An arginine projects from a helix of the target, a DUF6514 family protein from Eubacteriales, bringing positive charge to a site that also holds aspartates and hydrophobic side chains. The binder is an antibody Fv. All structures and binding effects here are model predictions, and experiments might show otherwise.

Target: MQYLYRPNECQMTFQEAGARQVYGIDCYRRDRKDAPPVAQYRDVSIDRGEMDRLADRCNRGQLDPLQLEDVILDAIL

Starting design: VH: EVQLQQSGPVLVKPGASVKISCKASGYTFRSELMHWVRQSNGKSLEWIGRINTVSGTPSYKHNFKDKASLTVDKSSSTAYMELHSLTSEDSAVYYCARKQTRYWGQGTTLTVSS VL: QAVVTQESALTTSPGETVTLTCRSSTGAVVIGGWVNWVQEKPDHLFTGLIAGYDYRAPGVPARFSGSLIGDKAALTITGAQTEDEAIYFCALYYNKQYVFGGGTKLTVL

The two are predicted to dock like this:
Amino acid sequence: MQYLYRPNECQMTFQEAGARQVYGIDCYRRDRKDAPPVAQYRDVSIDRGEMDRLADRCNRGQLDPLQLEDVILDAIL
Amino acid sequence: EVQLQQSGPVLVKPGASVKISCKASGYTFRSELMHWVRQSNGKSLEWIGRINTVSGTPSYKHNFKDKASLTVDKSSSTAYMELHSLTSEDSAVYYCARKQTRYWGQGTTLTVSS
Amino acid sequence: QAVVTQESALTTSPGETVTLTCRSSTGAVVIGGWVNWVQEKPDHLFTGLIAGYDYRAPGVPARFSGSLIGDKAALTITGAQTEDEAIYFCALYYNKQYVFGGGTKLTVL
């Protein structure tokens, strides 16, 4: 079974900075792309490019989604 | 620059316990993992376990789950590893590491000798 | 249990391109896992160079790059320098554990 990692985005309001886009990462089963993600983390970084690159690395190595939390917690971000 | 400062070298007898500290500077302890690794003679590296520095939840390599106990003190930004029932096989240099093994402490030499 | 295999030693010269490789017995280096590269310099100085196969850590010289080649992760030094003489470890994260290779001693003459 294969997984697909994609960045996600949402808007958060910071008291002194106002509304700001923040980025995270979703994991989908490749054979069930219309289903909800099997793993999702929001508010990981304010840098879209970092999340794009993180998703690419997760896809490159076919990361097992059970490991995604640790990868995020260990991220260089 | 992030710095991990470890406690000094330790010489103990077999059967003893020891507690090694790893103080983080440059960052506050927030939702992160701290990893512990040892390096024995012959240069091999062995992963011992990791701890979530916010929740305090540890996870261990199976062969270390009865040897090591990982804790954190968030108020001092310090992680701890306690090693139990030491034998000469536990003599090594012990390291803390974080950020996908990017930052490492300077190492703590443990010598277990009768 | 995974075994991570690296060249034990390599010799290069200043200005040359050298590639270090990392392979796992289970294949987790290229499928399911996560690979970092770590440098050990004299006096027990450990520093991460590459995270997640190809992400160069901030401050790491651009001559270091990471990639996947077949069933292996690779660390390439393009234009090696004398200060690159060190031991290089492959760190495989899989099944919530790190497994390290035996390290490659790089000599730059």

Numbering is sequential along each chain, not by an antibody scheme. Residues marked heavy or light belong to the binder. Each round modifies the incumbent, the best design so far, and is compared with it.

## Round 1: Light 32 and 95

The edits are light p.Gly32Ser + p.Asn95Gln. Gly32, in CDR-L1, hydrogen-bonds through its backbone to target Gly61, Gln62, Asp64 and Gln67; the backbone of Asn95, in CDR-L3, also bonds to Gln67. Predicted binding is weaker, with no reliable pose. A side chain may crowd the glycine's close approach, though either edit could be responsible.

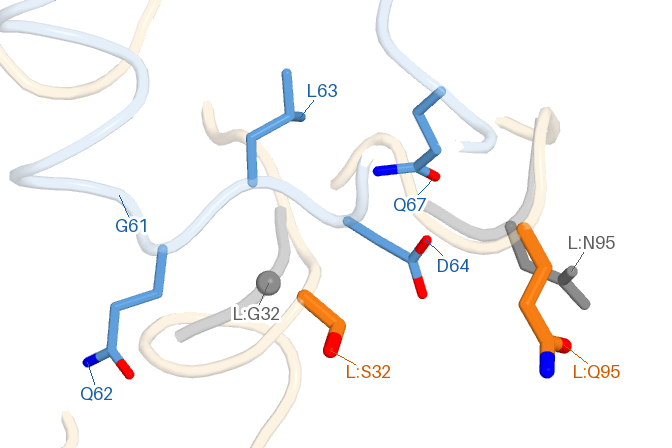
Light p.Gly32Ser + p.Asn95Gln beside target Gly61 to Asp64 and Gln67, with old side chains gray, new ones orange and target residues blue. Only one of the repeated predictions is pictured each time, with dashes for its possible hydrogen bonds; the text counts only contacts that most of the models share.

## Round 2: Heavy 35 and light 94

Heavy p.His35Phe + light p.Tyr94Arg replaces a histidine hydrogen-bonded to target Asp74 and a tyrosine that grazes target Gln67. The variant scores far below the incumbent, and its placement is uncertain. Phenylalanine cannot supply that hydrogen bond, but the arginine may matter as much.

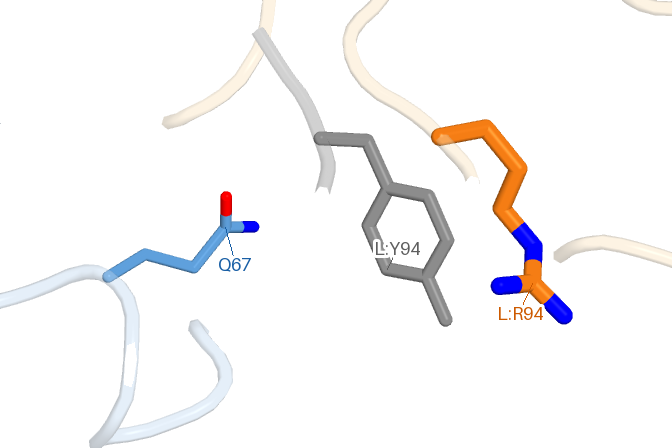
Light p.Tyr94Arg near target Gln67, with the variant laid onto the earlier pose.

## Round 3: Heavy 33

Heavy p.Leu33Thr alters a CDR-H1 leucine resting against target Asp70, Leu73 and Asp74. The design is less likely to bind, by the model, which settles on no pose. Threonine, short and branched near the backbone, probably covers this helical surface poorly.

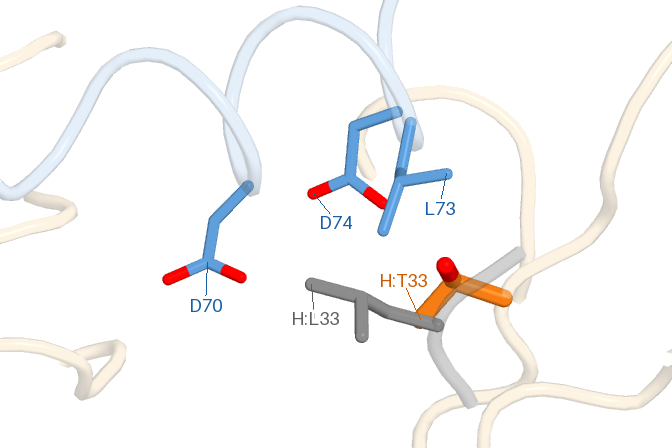
Heavy p.Leu33Thr beside target Asp70, Leu73 and Asp74.

## Round 4: Light 32 and 55

Light p.Gly32Ser + p.Tyr55Gln changes the backbone-bonded glycine and a CDR-L2 tyrosine lying against target Arg57 and Ile76. The pair comes out behind in the prediction, without a dependable pose. The serine shared with round 1 is suspect, but glutamine also gives up an aromatic face suited to arginine.

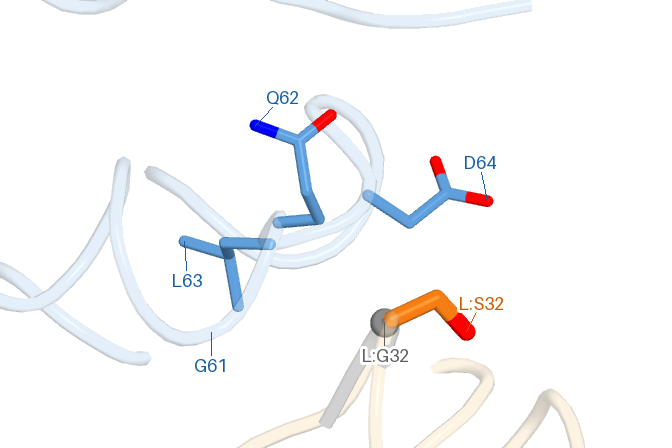
Light p.Gly32Ser beside target Gly61 to Asp64.

## Round 5: Heavy 50

Heavy p.Arg50Ser removes a CDR-H2 salt bridge to target Asp70. Predicted binding is about the same, and the incumbent stays. Serine makes no lasting contact, but light Lys96 now pairs with Asp70, which may compensate.

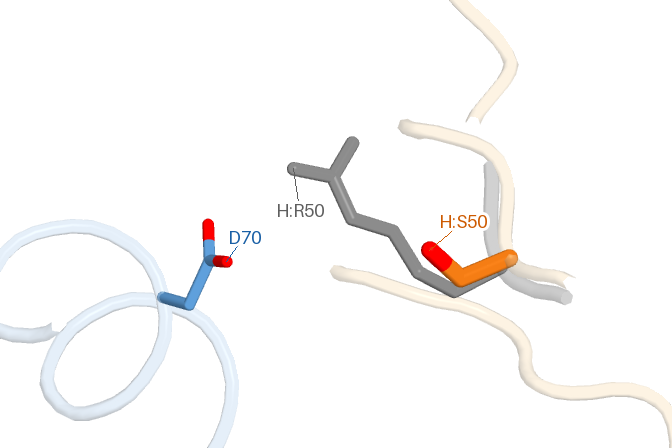
Heavy p.Arg50Ser near target Asp70.

## Round 6: Light 30 and 32

In light p.Val30Ile + p.Gly32Arg, the outgoing valine only brushes target Arg60 and Gly61, while the glycine bonds to the neighbouring target loop. This version scores below the incumbent and cannot be placed with confidence. Crowding by arginine is plausible, although the isoleucine is not tested separately.

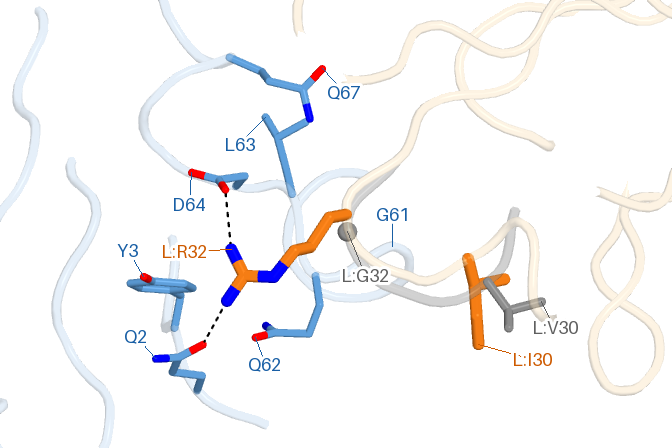
Light p.Val30Ile + p.Gly32Arg with target Gly61 to Asp64, Gln67, Gln2 and Tyr3.

## Round 7: Heavy 31

Heavy p.Ser31Phe enlarges a CDR-H1 residue that scarcely reaches target Leu73. The prediction is roughly level, so the edit is not kept. Phenylalanine meets target Leu77, and heavy Lys99 bonds to that residue's backbone, but light Gly32 loses its bond to target Gln67. These changes may cancel.

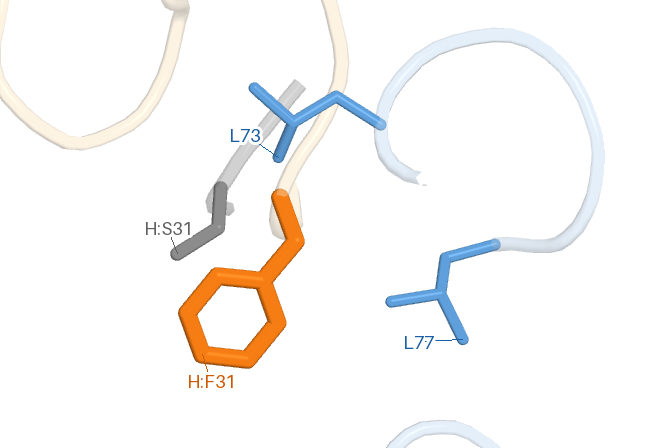
Heavy p.Ser31Phe with target Leu73 and Leu77.

## Round 8: Light 53

Light p.Tyr53Arg replaces a CDR-L2 ring lying on target Gly61. Predicted binding weakens, and no clear pose emerges. A flat ring suits the exposed backbone at a glycine, whereas arginine may be repelled by target Arg57 and Arg60.

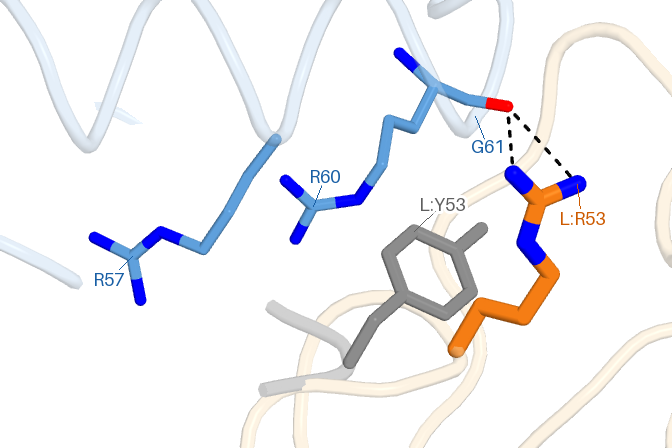
Light p.Tyr53Arg near target Arg57, Arg60 and Gly61.

## Round 9: Light 93

Light p.Tyr93Asp changes a CDR-L3 tyrosine that both presses against and hydrogen-bonds to target Asp70. The variant scores about even and is set aside. The aspartate bonds to target Gln67 but sits near the like charge of target Asp74. Light Lys96 gains a salt bridge to Asp70 and heavy Lys99 a bond to the target Leu77 backbone, while light Gly32 and Leu68 lose target Gln67 and Arg60, respectively. Gains and losses seem to balance.

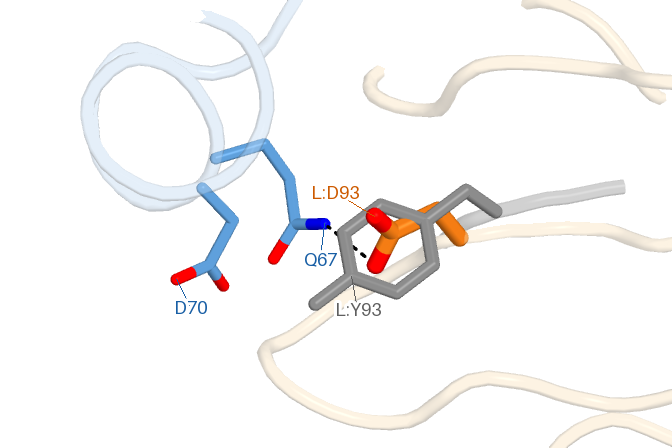
Light p.Tyr93Asp with target Gln67 and Asp70.

## Round 10: Heavy 31 and 33, light 55

The edits are heavy p.Ser31Leu + heavy p.Leu33Val + light p.Tyr55Met. Ser31 skims target Leu73, Leu33 covers target Asp70, Leu73 and Asp74, and Tyr55 contacts target Arg57 and Ile76. The combination falls behind in the prediction, its pose unresolved. Valine may lack reach, as threonine seems to, though the other edits could contribute.

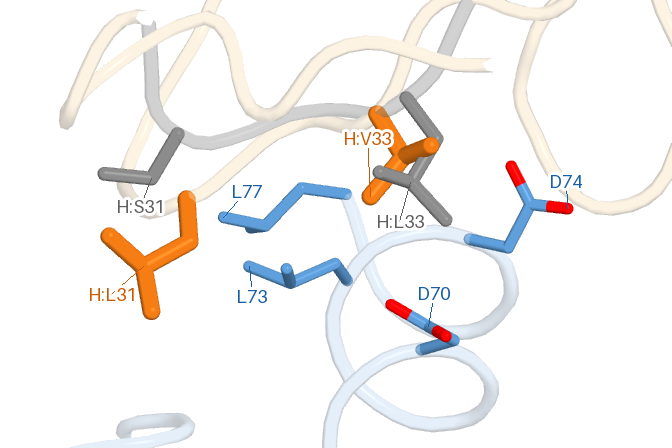
Heavy p.Ser31Leu + p.Leu33Val with target Asp70, Leu73, Asp74 and Leu77.

## Round 11: Light 31, 33 and 96

Light p.Ile31Val + p.Gly33Leu + p.Lys96Tyr alters two CDR-L1 residues in glancing contact around target Gly61, and a lysine whose backbone bonds to target Gln67. By the model, binding is less likely, and no pose is trustworthy. Leucine may crowd the loop, or losing a positive charge near target Asp70 may hurt.

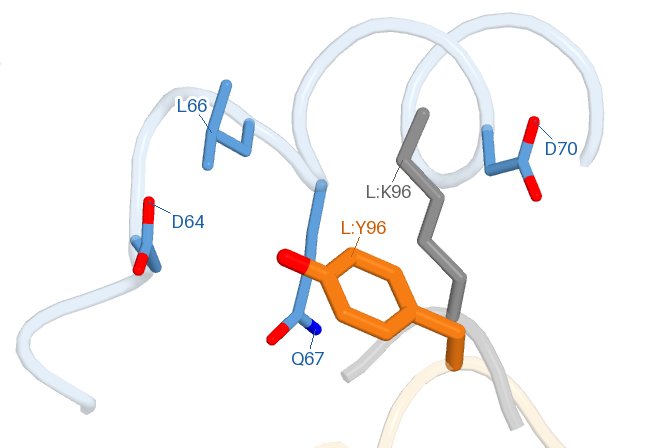
Light p.Lys96Tyr near target Asp64, Leu66, Gln67 and Asp70.

## Round 12: Light 51

Light p.Ala51Leu enlarges a framework residue whose backbone hydrogen-bonds to target Arg57. Predicted binding is much stronger, and this design becomes the incumbent. The bond persists, while light Gly32 loses its bond to target Gln67. The contacts do not explain the gain; leucine may fill space that steadies the adjoining loops.

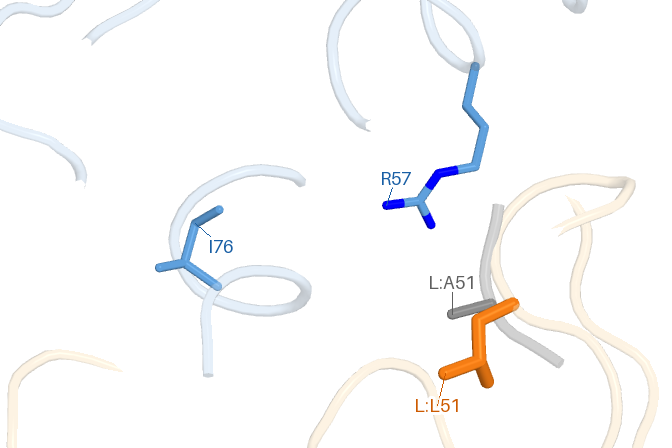
Light p.Ala51Leu with target Arg57 and Ile76.

## Round 13: Light 94

Light p.Tyr94Gln replaces a CDR-L3 ring at the fringe of target Asp64 and Gln67. The variant comes out far behind in the prediction, with no credible pose. Such marginal contacts hardly account for this, so the ring may support the antibody's own loops. Its removal might also explain round 2.

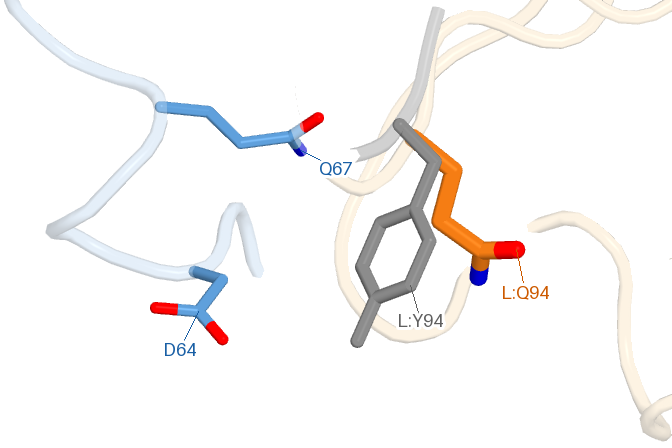
Light p.Tyr94Gln near target Asp64 and Gln67.

## Round 14: Light 32 and 51

Light p.Gly32His + p.Leu51Thr changes the glycine bonded to the backbone of target Gly61, Gln62 and Asp64, and the leucine bonded to target Arg57. The pair scores far below the incumbent, leaving the binding mode uncertain. Histidine may obstruct the loop, and threonine may forfeit the leucine's benefit.

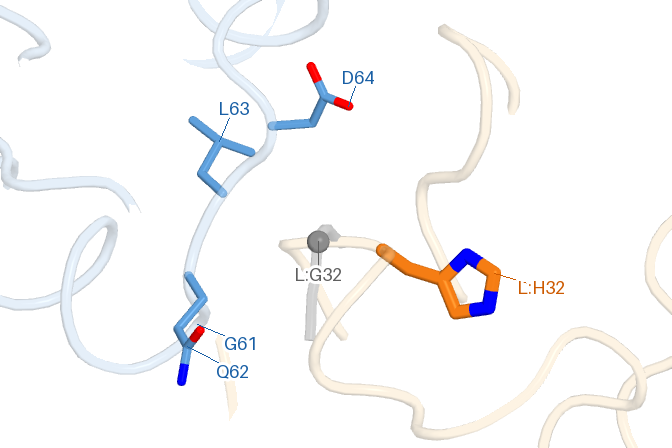
Light p.Gly32His beside target Gly61 to Asp64.

## Round 15: Heavy 32 and 100

In heavy p.Glu32Lys + p.Gln100Glu, the outgoing CDR-H1 glutamate just reaches target Leu73, and the CDR-H3 glutamine rests on target Asp74 and Ala75. The design comes out ahead in the prediction, and both edits are carried forward.

Glu100 keeps that packing, bonds through its backbone to Asp74 and forms a salt bridge with target Arg57. Lys32 lies against Leu73, with a bond between their backbones. Heavy Arg30 gains contact with target Leu77, and heavy Ser31 bonds to the target Ile76 backbone as heavy Lys99 lets it go. Better charge matching is a plausible cause, but neither edit is isolated.

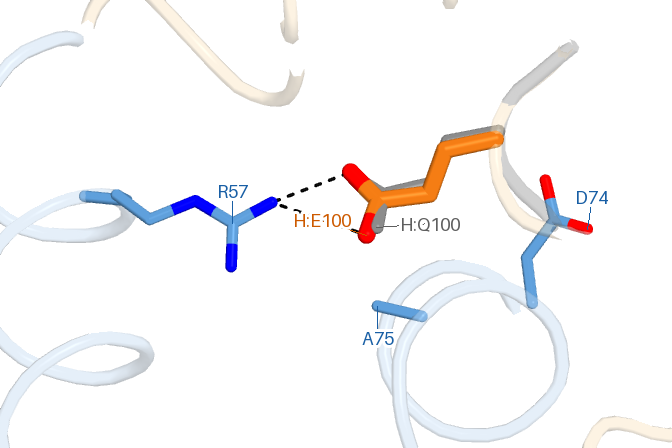
Heavy p.Gln100Glu with target Arg57, Asp74 and Ala75.

## Round 16: Heavy 31, 33 and 100

The edits are heavy p.Ser31Thr + p.Leu33Tyr + p.Glu100Asp. Ser31 bonds to the target Ile76 backbone, Leu33 covers target Asp70, Leu73 and Asp74, and Glu100 pairs with target Arg57. This variant is more likely to bind, by the model, and takes over as incumbent.

Thr31 nestles against target Asp74 through Leu77. Tyr33 retains the leucine's contacts and adds a hydrogen bond to Asp70. Asp100 keeps the salt bridge and bonds through its backbone to Asp74, despite their like charges. New contacts link heavy Lys32, light Gly52 and light Asp54 to target Leu77, Arg57 and Arg60, respectively, while heavy Arg30, light Tyr53 and light Asn95 each give one up. Fuller coverage of the helix may explain the gain, which belongs to the edits jointly.

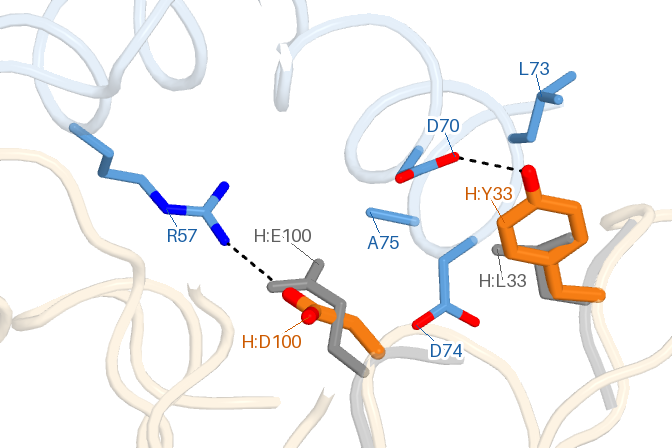
Heavy p.Leu33Tyr + p.Glu100Asp with target Arg57, Asp70, Leu73, Asp74 and Ala75.

## Round 17: Heavy 99 and light 34

Heavy p.Lys99Arg + light p.Trp34Gln replaces a lysine bonded to the target Ala75 backbone and a tryptophan set against target Leu54, Arg57, Cys58 and Val71. Predicted binding is much weaker, with no convincing pose. Glutamine probably leaves this largely hydrophobic patch underfilled, though the arginine may contribute.

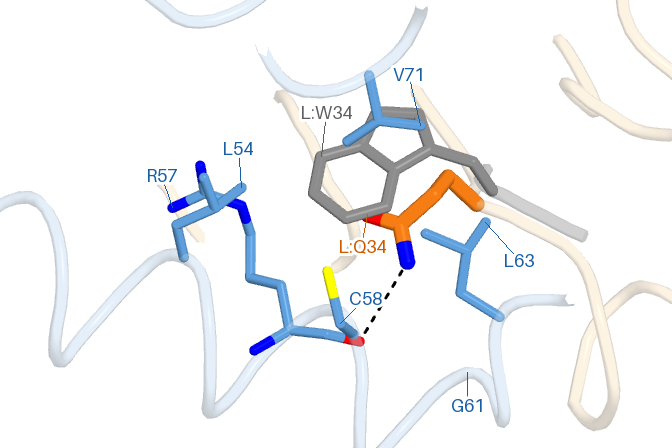
Light p.Trp34Gln with target Leu54, Arg57, Cys58, Gly61, Leu63 and Val71.

## Round 18: Heavy 50

Heavy p.Arg50Tyr exchanges the arginine paired with target Asp70 for an aromatic ring. It scores far below the incumbent. Tyrosine finds no stable partner, and heavy Thr31 loses contact with target Asp74 and Ile76. Since serine is tolerated in the starting design, the missing salt bridge may not be the whole reason; the ring could displace its neighbours, now including heavy Tyr33.

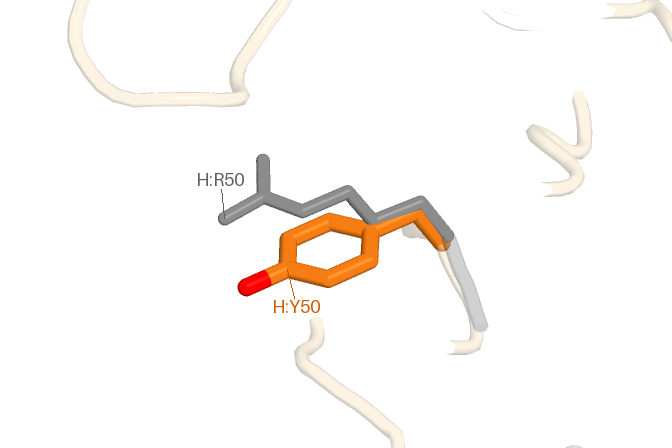
Heavy p.Arg50Tyr, with the old binder laid onto the new pose and no target residue close enough to draw.

## The resulting design

The best design comes from round 16 and carries light p.Ala51Leu with heavy p.Ser31Thr + p.Glu32Lys + p.Leu33Tyr + p.Gln100Asp. Its predicted binding is much stronger than that of the start, and its interface is modelled confidently.

Final design: VH: EVQLQQSGPVLVKPGASVKISCKASGYTFRTKYMHWVRQSNGKSLEWIGRINTVSGTPSYKHNFKDKASLTVDKSSSTAYMELHSLTSEDSAVYYCARKDTRYWGQGTTLTVSS VL: QAVVTQESALTTSPGETVTLTCRSSTGAVVIGGWVNWVQEKPDHLFTGLILGYDYRAPGVPARFSGSLIGDKAALTITGAQTEDEAIYFCALYYNKQYVFGGGTKLTVL

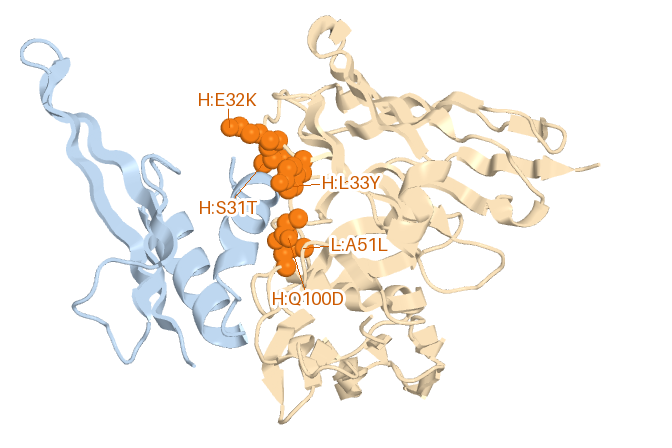
The final complex, with the target pale blue, the binder pale orange and side chains that differ from the start as orange spheres.

## What the target wants

Around target Arg57, the predictions favor an acid at heavy 100, leucine at light 51, tyrosine at light 55 and tryptophan at light 34 over the adjoining hydrophobic patch. Light Asp54 pairs with target Arg60, and light Tyr53 covers target Gly61.

Along target Asp70 to Leu77, they favor packing combined with polar partners: heavy Thr31, Lys32 and Tyr33, with heavy His35 bonded to Asp74, and heavy Arg50 and light Lys96 paired with Asp70. The target loop around Gln62 appears to suit glycine at light 32, although that position is never edited alone.

The predictions argue most directly against threonine at heavy 33, tyrosine at heavy 50, arginine at light 53 and glutamine at light 94. They also favor care at positions like light 51 and 94, where side chains with little target contact still have large computed effects.